# Designing a minibinder for a Corynebacterium nuclease

The target is a putative pre-16S rRNA nuclease from Corynebacterium.

Target sequence: MKVNPDTPGVDDPGLGRRLGVDVGTVRIGVAASDREARLAMPVETIKRETGLKGPDLADVDRLLQLIKEYSVVEVVVGLPTDLKGNGSASVKQAKEIAFRVRRRLKNEGILSAEGKEIPVRLGDERLTTVVATQALRSSGISEKAGRKVIDQAAAVEILQTWLDGRTAKLEPADSTYLENSSDEKGNLPG

Starting binder: GEAIIEFFRRLADAIAKGDYEELNEILESFENSEEAMEEFREFLLNNGDGDSPVYSEMKRLLRELSPEQRIIFRVFFTKFTEIVKKFAE

This is the structural model for those sequences.
């Protein structure tokens, strides 16, 4: 079954920080961007506690706290699909966390610093970590990096992919257009 | 910014070649390079200033990597972040 991620730059909330979220069954990786929405940086790893049923627990509470602390204007939750866009076993987990965050923002009246609604997007996460994990295992890097670092790196990739797509969507075509669209705003070399 | 740029280039090259021994050496070399750590820390404190040569070169390098290879780069980026935070304590 195909699943449909959101498109970066559509109904865009403007400049401001984004939060990127990699939802797993055990842990949630978190990344955040700068205020100009250019660079995703690692933030933290949260212990997964909230199930598909029952109340929001400490993990959802922490996500809301981070949304407020970073004054984000948009949240991007990775939607883990296979390379053909078909849903994976983890899609249900990602959608559930996205739904709960969206519900809590609405019910608690949490808005951006500019008083606007904070959209919760499902970002395309067609990448797998299998190849990357295997590549790191034989070198001992996986053990030195730790599971928390890997979760945060996944969140960074989810968010950075979103930011790059946003920039490409919003870039003025007449001043910076090349065969490859630039993912940077109007600051191209001569 | 030249020290951290050289680490990013070295990292991207090792990833593209699948040179895992070099990947291990990159991590150890970063921990021992006060210059690279300070340049990376400044880059992070400036919120990844898009006008900087560090940002531009990192973006260029990432565009040449496959999706799976970019995840490996992000693992090192995240680990470098952890290292510089501990170093500043």
């Amino acid at each position: 079954m195909k699943v449909n991620p959101d498109t970066p730059g559509v109904d865009d909330p403007g400049l401001g920080r984004r939060l990127g979220v990699d939802v797993g069954t055990v842990r949630i990786g978190v990344a955040a961007s700068d205020r100009e929405a250019r660079l995703a940086m690692p933030v933290e790893t949260i212990k997964r506690e909230t199930g598909l049923k029952g109340p929001d627990l400490a993990d959802v509470d922490r996500l809301l706290q981070l949304i407020k602390e970073y004054s984000v204007v948009e949240v991007v939750v990775g939607l883990p699909t296979d390379l053909k866009g078909n849903g994976s076993a983890s899609v249900k987990q990602a959608k559930e966390i996205a739904f709960r965050v969206r519900r809590r923002l609405k019910n608690e009246g949490i808005l951006s610093a500019e008083g606007k609604e904070i959209p919760v997007r499902l970002g395309d996460e067609r990448l797998t970590t299998v190849v990357a994990t295997q590549a790191l295992r034989s070198s001992g890097i996986s053990e030195k990096a730790g599971r928390k670092v890997i979760d945060q790196a996944a969140a960074v990739e989810i968010l950075q992919t979103w930011l790059d797509g946003r920039t490409a969507k919003l870039e003025p075509a007449d001043s910076t257009y090349l065969e490859n669209s630039s993912d940077e705003k109007g600051n191209l070399p001569g | 910014g030249e020290a951290i740029i050289e680490f990013f280039r070295r990292l991207a090259d090792a990833i593209a070649k699948g040179d895992y021994e070099e990947l291990n050496e990159i991590l150890e070399s970063f921990e021992n390079s006060e210059e690279a750590m300070e340049e990376f820390r400044e880059f992070l404190l400036n919120n990844g200033d898009g006008d900087s040569p560090v940002y531009s070169e990192m973006k260029r390098l990432l565009r040449e990597l496959s999706p799976e290879q970019r995840i490996i780069f992000r693992v090192f980026f995240t680990k470098f972040t952890e290292i510089v935070k501990k170093f500043a304590e």

All structures and binding effects described here are computational predictions, not measurements.

## The binder's loop and helix 5

Problem 1. In the parent sequence (the best design so far), binder Asn47 touches target Asp34, while Glu68 and Ile72 touch target Val131 and Leu136. Categorise N47F+E68D+I72V: predicted affinity-enhancing, affinity-reducing or affinity-neutral.

Solution. Affinity-reducing, as modelled. Phe47 reaches target Leu39 and Met41, but the binder shifts, Asp68 has no steady partner, and Arg70 loses its salt bridge to target Glu157. These losses may outweigh the added packing.

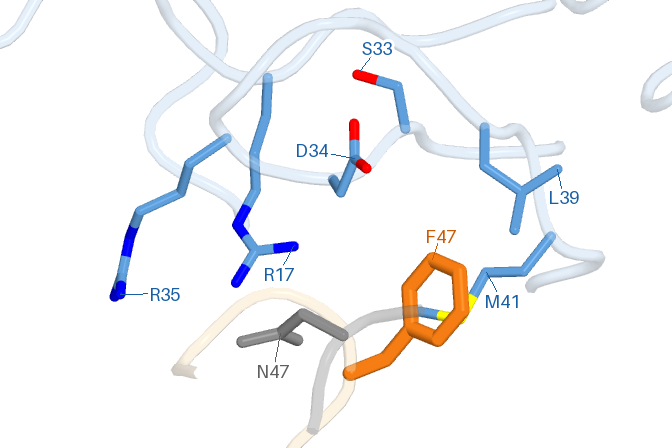
N47F near target Asp34, Leu39 and Met41, with the old side chain gray, the new one orange and target residues blue. These views use one predicted model apiece and draw its polar contacts as dashes; only those that persist from model to model count as bonds in the text.

Problem 2. Binder Asn47 touches target Asp34, Arg74 pairs with target Glu157, and Val75 sits against target Leu136, Ile150 and Ala153. True or false: N47F+R74N+V75A strengthens predicted binding.

Solution. False; predicted binding gets much weaker. The binder moves, Asn74 forms no salt bridge, and Ala75 keeps only target Leu136. Alanine may underfill this hydrophobic patch.

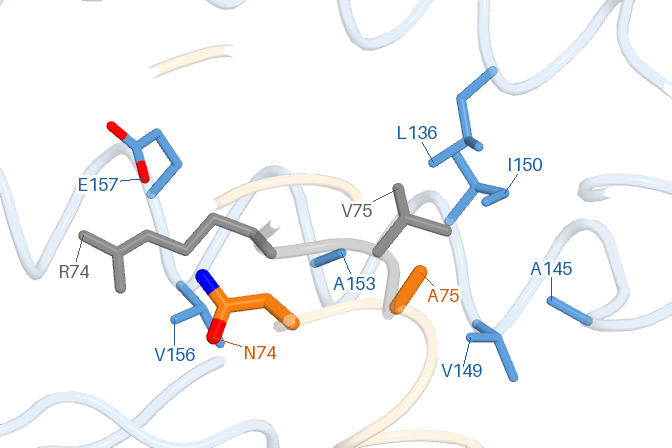
R74N and V75A near target Leu136, Ile150 and Glu157.

Problem 3. Binder Tyr20 touches target Ala135 and Ser139, Phe76 target Ile141, and Thr78 target Pro42 and Val149. Determine whether Y20W+F76W+T78S retains, exceeds or falls short of the parent's predicted binding.

Solution. It is predicted to fall far short. Ser78 keeps the same partners, but Trp20 and Trp76 meet target Ser138 and Ser139. The bulky rings may displace the binder, whose Arg70 loses target Glu157.

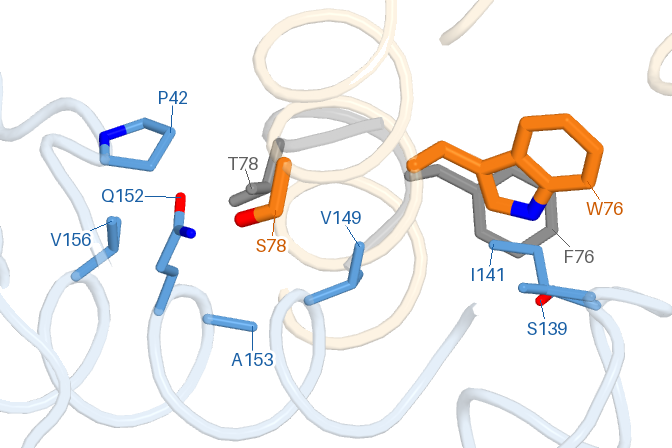
T78S and F76W near target Pro42, Ser139 and Val149.

Problem 4. Binder Leu44 touches target Met41, Asn47 touches target Asp34, and Glu82 grazes target Val149. Does L44F+N47I+E82Y reduce predicted affinity?

Solution. Yes, modelled affinity decreases. All the new side chains find hydrophobic partners, yet the binder shifts, separating Arg70 from target Glu157 and Ile71 from target Ala132. Local gains apparently fail to repay this disturbance.

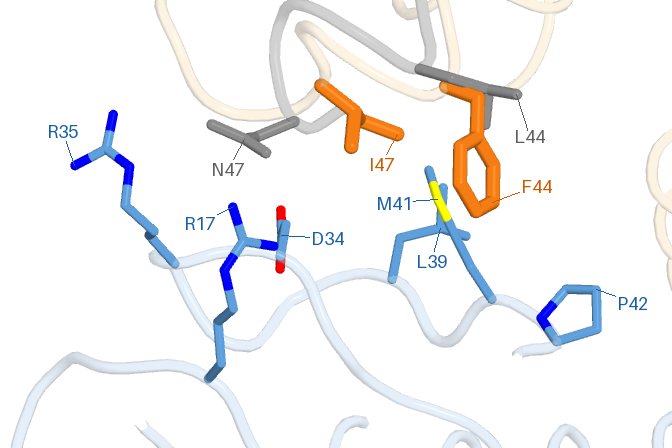
N47I and L44F near target Leu39 and Met41.

Problem 5. Binder Ile71 touches target Leu127, Ala132 and Glu157, Arg74 pairs with that glutamate, and Thr78 touches target Pro42 and Val149. Is I71M+R74N+T78V predicted to hold the target more firmly than the parent does?

Solution. Yes, more firmly in the model, and this becomes the parent sequence. Met71 reaches target Ala153 and Ala154, Asn74 hydrogen-bonds to target Glu157, and Val78 adds target Gln152 and Ala153. Better nonpolar packing is a plausible cause, and R74N alone seems unlikely to explain step 2.

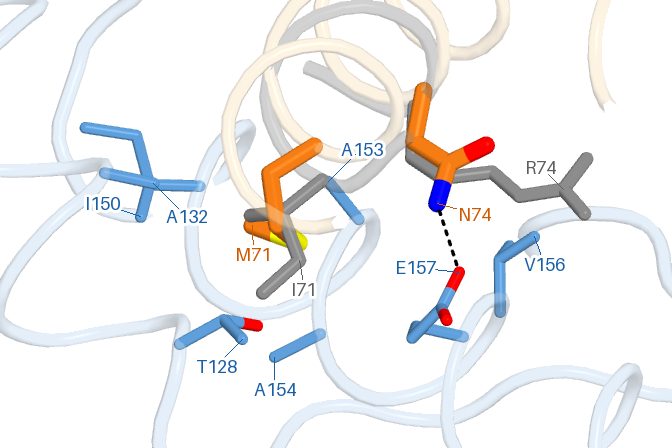
I71M and R74N near target Ala132, Ala153 and Glu157.

## Helices 4 and 5 and their neighbours

Problem 6. Binder Lys59 pairs with target Asp164, while Ile72 and Lys79 touch target Leu136 and Val149. What is the predicted net effect of K59L+I72V+K79M?

Solution. A net gain in computed binding, giving a new parent sequence. In a shifted arrangement, Leu59 meets target Arg38 and Leu39, Val72 target Val131 and Ala132, and Met79 target Leu136. Uncharged side chains probably suit these largely nonpolar surfaces better than lysines.

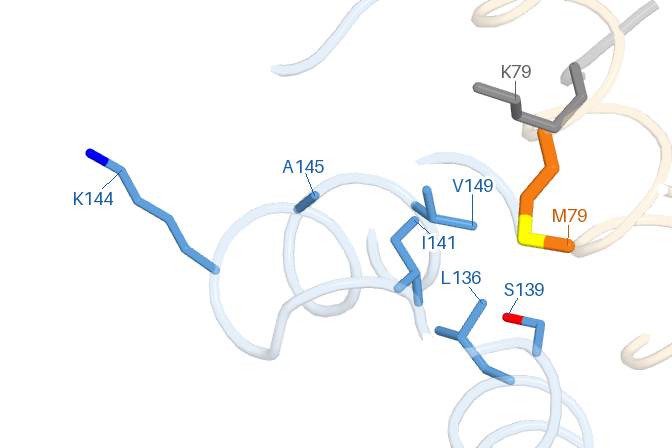
K79M near target Leu136 and Val149.

Problem 7. Binder Asn24 hydrogen-bonds to target Ser138's backbone, Glu68 touches target Thr128 and Val131, and Arg70 now pairs with target Glu157 and Asp164. Categorise N24S+E68F+R70Y: predicted affinity-enhancing, affinity-reducing or affinity-neutral.

Solution. Affinity-reducing in the prediction, so the parent stays. Ser24 bonds to target Lys144 and Phe68 meets target Ala132, but Tyr70 makes only glancing contact. Losing the positive charge beside an acidic patch is a likely cost.

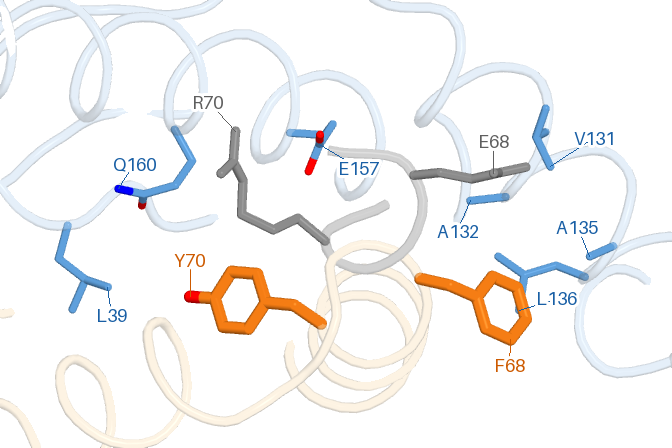
R70Y and E68F near target Ala132, Glu157 and Gln160.

Problem 8. Binder Phe43 touches target Met41, Glu68 touches target Thr128 and Val131, and Arg70 pairs with target Glu157 and Asp164. True or false: F43L+E68F+R70K strengthens predicted binding.

Solution. False; modelled binding is far weaker. Leu43 keeps its partner, but Phe68 lies against target Ala132, Ala135 and Leu136, and Lys70 forms no salt bridge. The ring may pull helix 5 out of position.

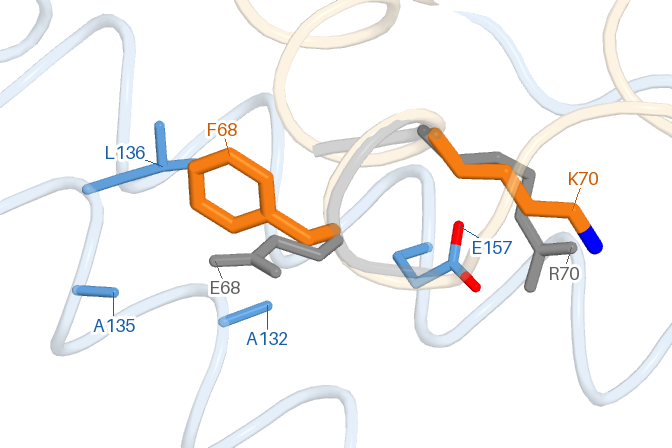
E68F and R70K near target Ala132, Leu136 and Glu157, with the old binder overlaid on the new pose.

## Around the target's Arg17 and Asp34 loops

Problem 9. Binder Ser29 has no steady partner, Gly48 grazes target Asp34 and Met41, and Tyr55 hydrogen-bonds to that aspartate. Determine whether S29E+G48D+Y55K retains, exceeds or falls short of the parent's predicted binding.

Solution. It exceeds it in the model and becomes the parent sequence. Asp48 pairs with target Arg17 and bonds to target Arg35's backbone, while Lys55 pairs with target Asp34. Glu29 stays unengaged, so complementary charges at 48 and 55 are the likelier explanation.

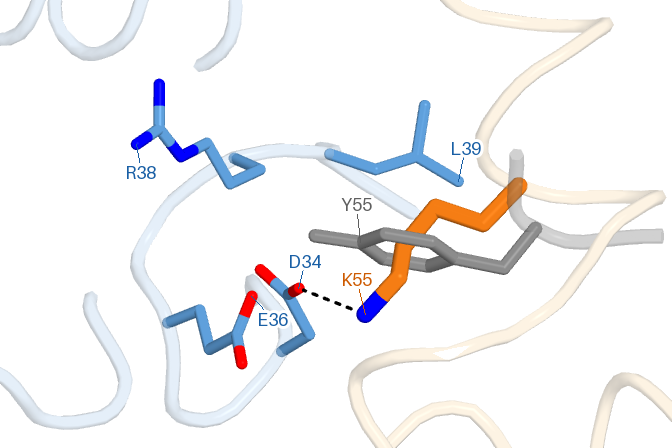
Y55K near target Asp34 and Leu39.

Problem 10. Binder Asn47 touches target Met41, Asp49 has no steady partner, and Met58 touches target Leu39. Does N47F+D49G+M58I reduce predicted affinity?

Solution. No, predicted affinity seems steady, and the parent stays. Phe47 covers target Leu39 and Met41 while Phe43 lets go of them, suggesting that one ring simply replaces another.

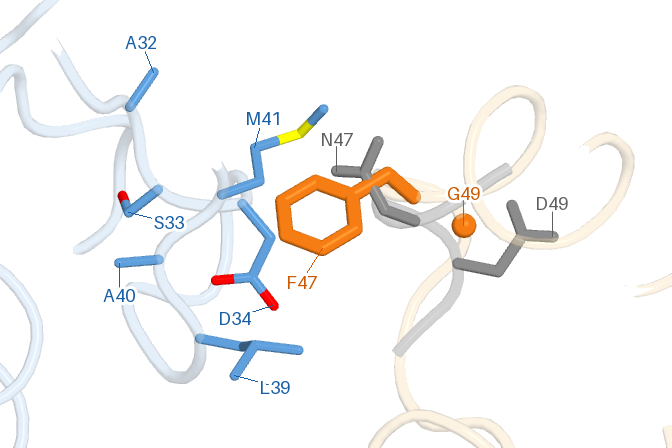
N47F and D49G near target Asp34, Leu39 and Met41.

Problem 11. Binder Leu23 and Gly50 graze target Ala135 and Glu36, and Lys55 pairs with target Asp34. Would L23Y+G50T+K55Q leave the target more firmly bound in the model?

Solution. No, about as firmly in the prediction, so it is set aside. Tyr23 and Thr50 turn glancing contacts into packing, perhaps offsetting the salt bridge that Gln55 gives up.

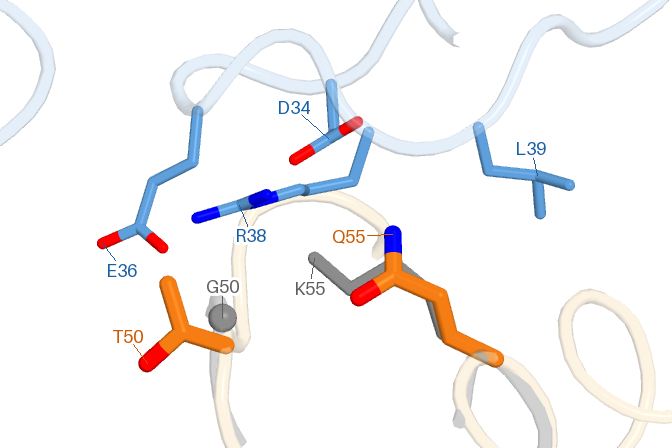
K55Q and G50T near target Asp34 and Glu36.

Problem 12. Binder Gly50 grazes target Glu36, Arg70 pairs with target Glu157 and Asp164, and Val75 touches target Leu136 and Val149. What is the predicted net effect of G50K+R70K+V75I?

Solution. No appreciable computed effect; the parent stays. Ile75 moves to target Ile150 and Ala153, and Lys70 keeps the bridge to target Asp164, unlike in step 8. Lysine seems adequate when it still reaches an acid.

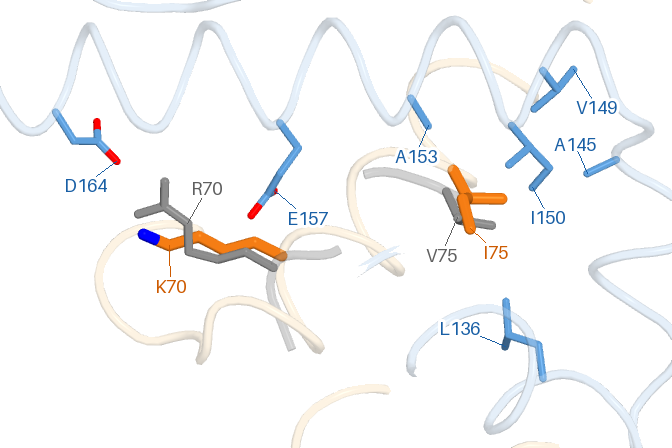
V75I and R70K near target Ile150, Ala153 and Asp164.

Problem 13. Binder Leu45 has no steady partner, Asp48 pairs with target Arg17, and Phe77 touches target Met41 and Pro42. Categorise L45E+D48S+F77I: predicted affinity-enhancing, affinity-reducing or affinity-neutral.

Solution. Affinity-neutral as modelled, and not kept. Ile77 preserves the packing. Ser48 loses the salt bridge, but binder Asp49 takes it over, which probably cushions the change.

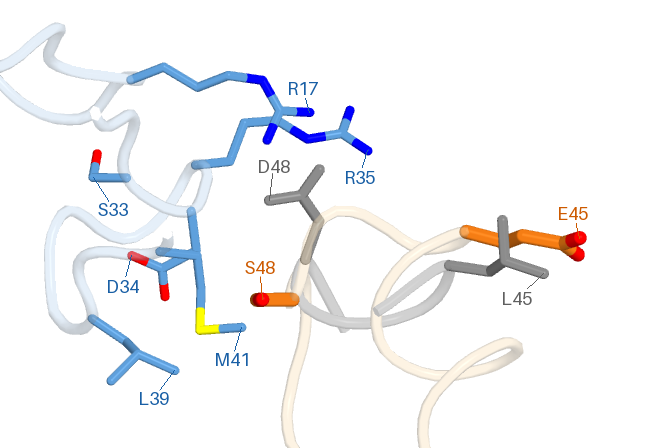
D48S and L45E near target Arg17 and Arg35.

## The target's helical face and its edges

Problem 14. Binder Asp48 pairs with target Arg17, Arg70 with target Glu157 and Asp164, and Val75 touches target Leu136 and Val149. True or false: D48W+R70Y+V75M strengthens predicted binding.

Solution. False; predicted binding drops sharply. Trp48 and Met75 pack broadly, and Asp49 again takes over target Arg17, but Tyr70 merely rests on target Gln160. As in step 7, the abandoned acidic patch is a suspect, though added bulk could contribute.

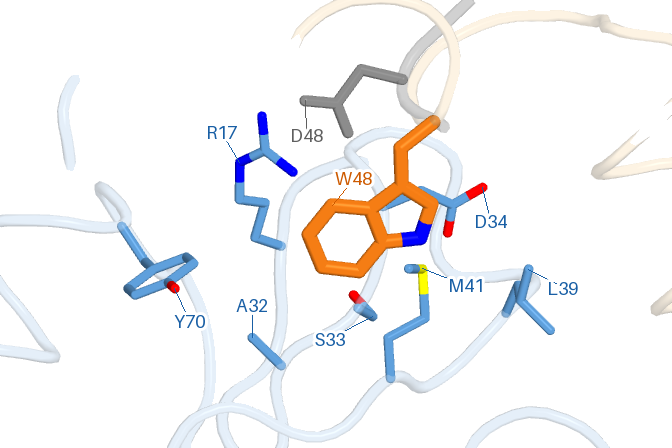
D48W near target Arg17, Asp34 and Met41.

Problem 15. Binder Asn24 grazes target Ser138 and Ser139, Phe43 touches target Leu39 and Met41, and Glu68 touches target Thr128 and Val131. Determine whether N24T+F43L+E68R retains, exceeds or falls short of the parent's predicted binding.

Solution. It falls short in the model. Leu43 loses target Leu39, Arg68 loses target Thr128, and Val72 leaves target Val131 and Ala132. Thinner packing overall may be responsible.

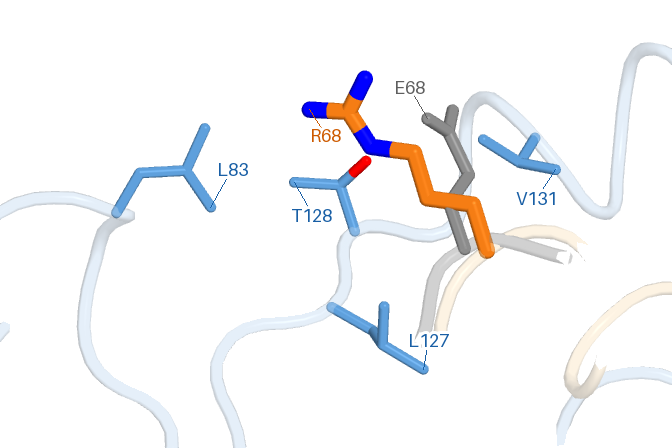
E68R near target Thr128 and Val131.

Problem 16. Binder Tyr20 touches target Ala135, Asn24 grazes target Ser138 and Ser139, and Asp48 pairs with target Arg17. Does Y20V+N24Q+D48A reduce predicted affinity?

Solution. No, computed affinity holds about level, and the parent stays. Val20 meets target Ser139, Ala48 meets target Met41, and Asp49 inherits the salt bridge. Either loop position apparently can supply the charge.

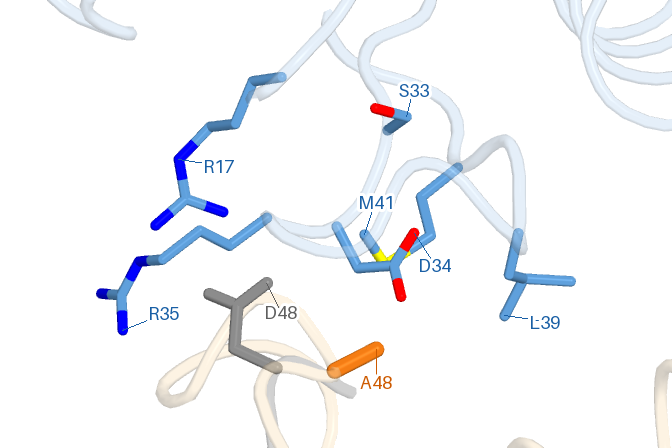
D48A near target Arg17 and Met41.

Problem 17. Binder Glu68 touches target Thr128 and Val131, Met71 nestles among target Ala132, Ala153 and Ala154, and Asn74 hydrogen-bonds to target Ala153 and Glu157. Is E68D+M71F+N74P expected to grip the target more firmly?

Solution. No, the predicted grip is much the same, so it is not kept. Pro74 loses those hydrogen bonds, but Asp68 makes backbone bonds with target Thr129 and Ala132, and Phe71 reaches target Leu136. These changes may balance.

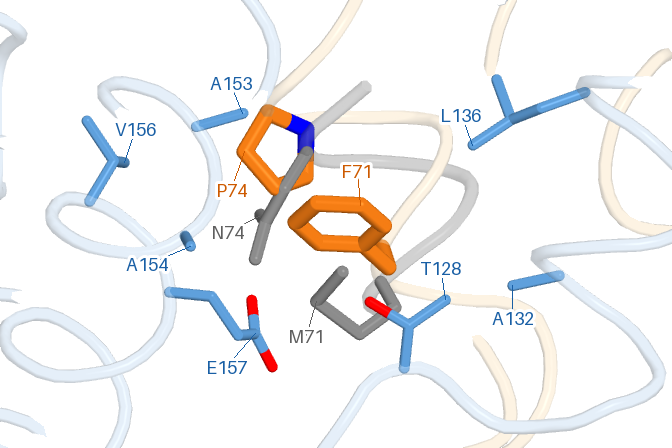
M71F and N74P near target Leu136, Ala153 and Glu157.

Problem 18. Binder Asn47 touches target Met41, Glu68 touches target Thr128 and Val131, and Asn74 bonds to target Ala153 and Glu157. What is the predicted net effect of N47R+E68R+N74Y?

Solution. Essentially none in the model; the parent stays. Tyr74 spreads across target Ala153, Val156, Glu157 and Gln160, perhaps compensating for its lost hydrogen bonds and for Arg70's release of target Glu157.

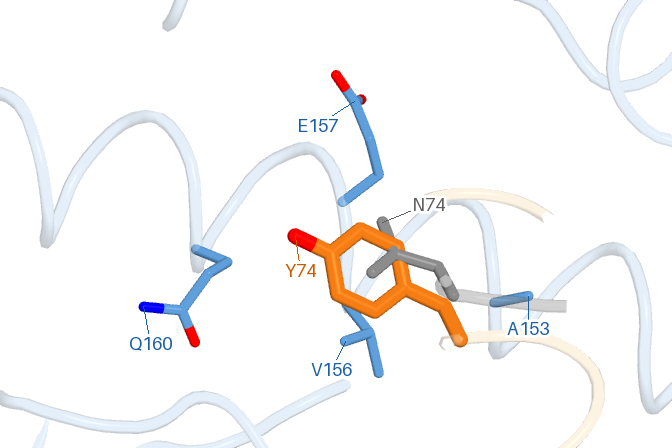
N74Y near target Ala153, Val156, Glu157 and Gln160.

## What this target wants from a binder

The best design combines the replacements from steps 5, 6 and 9. It has a confidently modelled interface and is predicted to bind far better than the starting binder.

Final binder: GEAIIEFFRRLADAIAKGDYEELNEILEEFENSEEAMEEFREFLLNNDDGDSPVKSEMLRLLRELSPEQRMVFNVFFVMFTEIVKKFAE

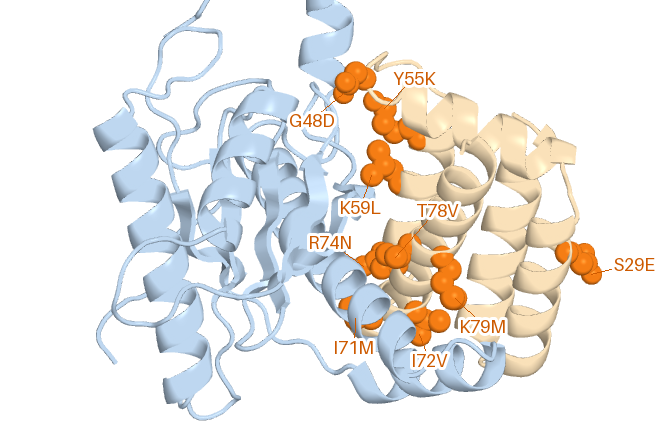
The final complex, with the target pale blue, the binder pale orange and side chains that differ from the start as orange spheres.

The predictions favor a largely nonpolar face on binder helix 5. Met71, Val72, Val75, Val78 and Met79 cover the target surface around Ala132, Leu136, Val149 and Ala153. Binder Phe43, Met58, Leu59 and Phe77 extend this packing to target Leu39, Met41 and Pro42.

Around that core, they favor a positive side chain at binder position 70 that reaches target Glu157 or Asp164, and an acid at 48 or 49 facing target Arg17. Binder Lys55 complements target Asp34 but appears replaceable, and position 74 tolerates varied side chains.

Replacements to treat warily are tyrosine at binder position 70, phenylalanine at 68, leucine at 43, alanine or methionine at 75, and tryptophan at 20, 48 or 76. These appear only in designs with weaker predicted binding, though always alongside other replacements, so none can be blamed alone.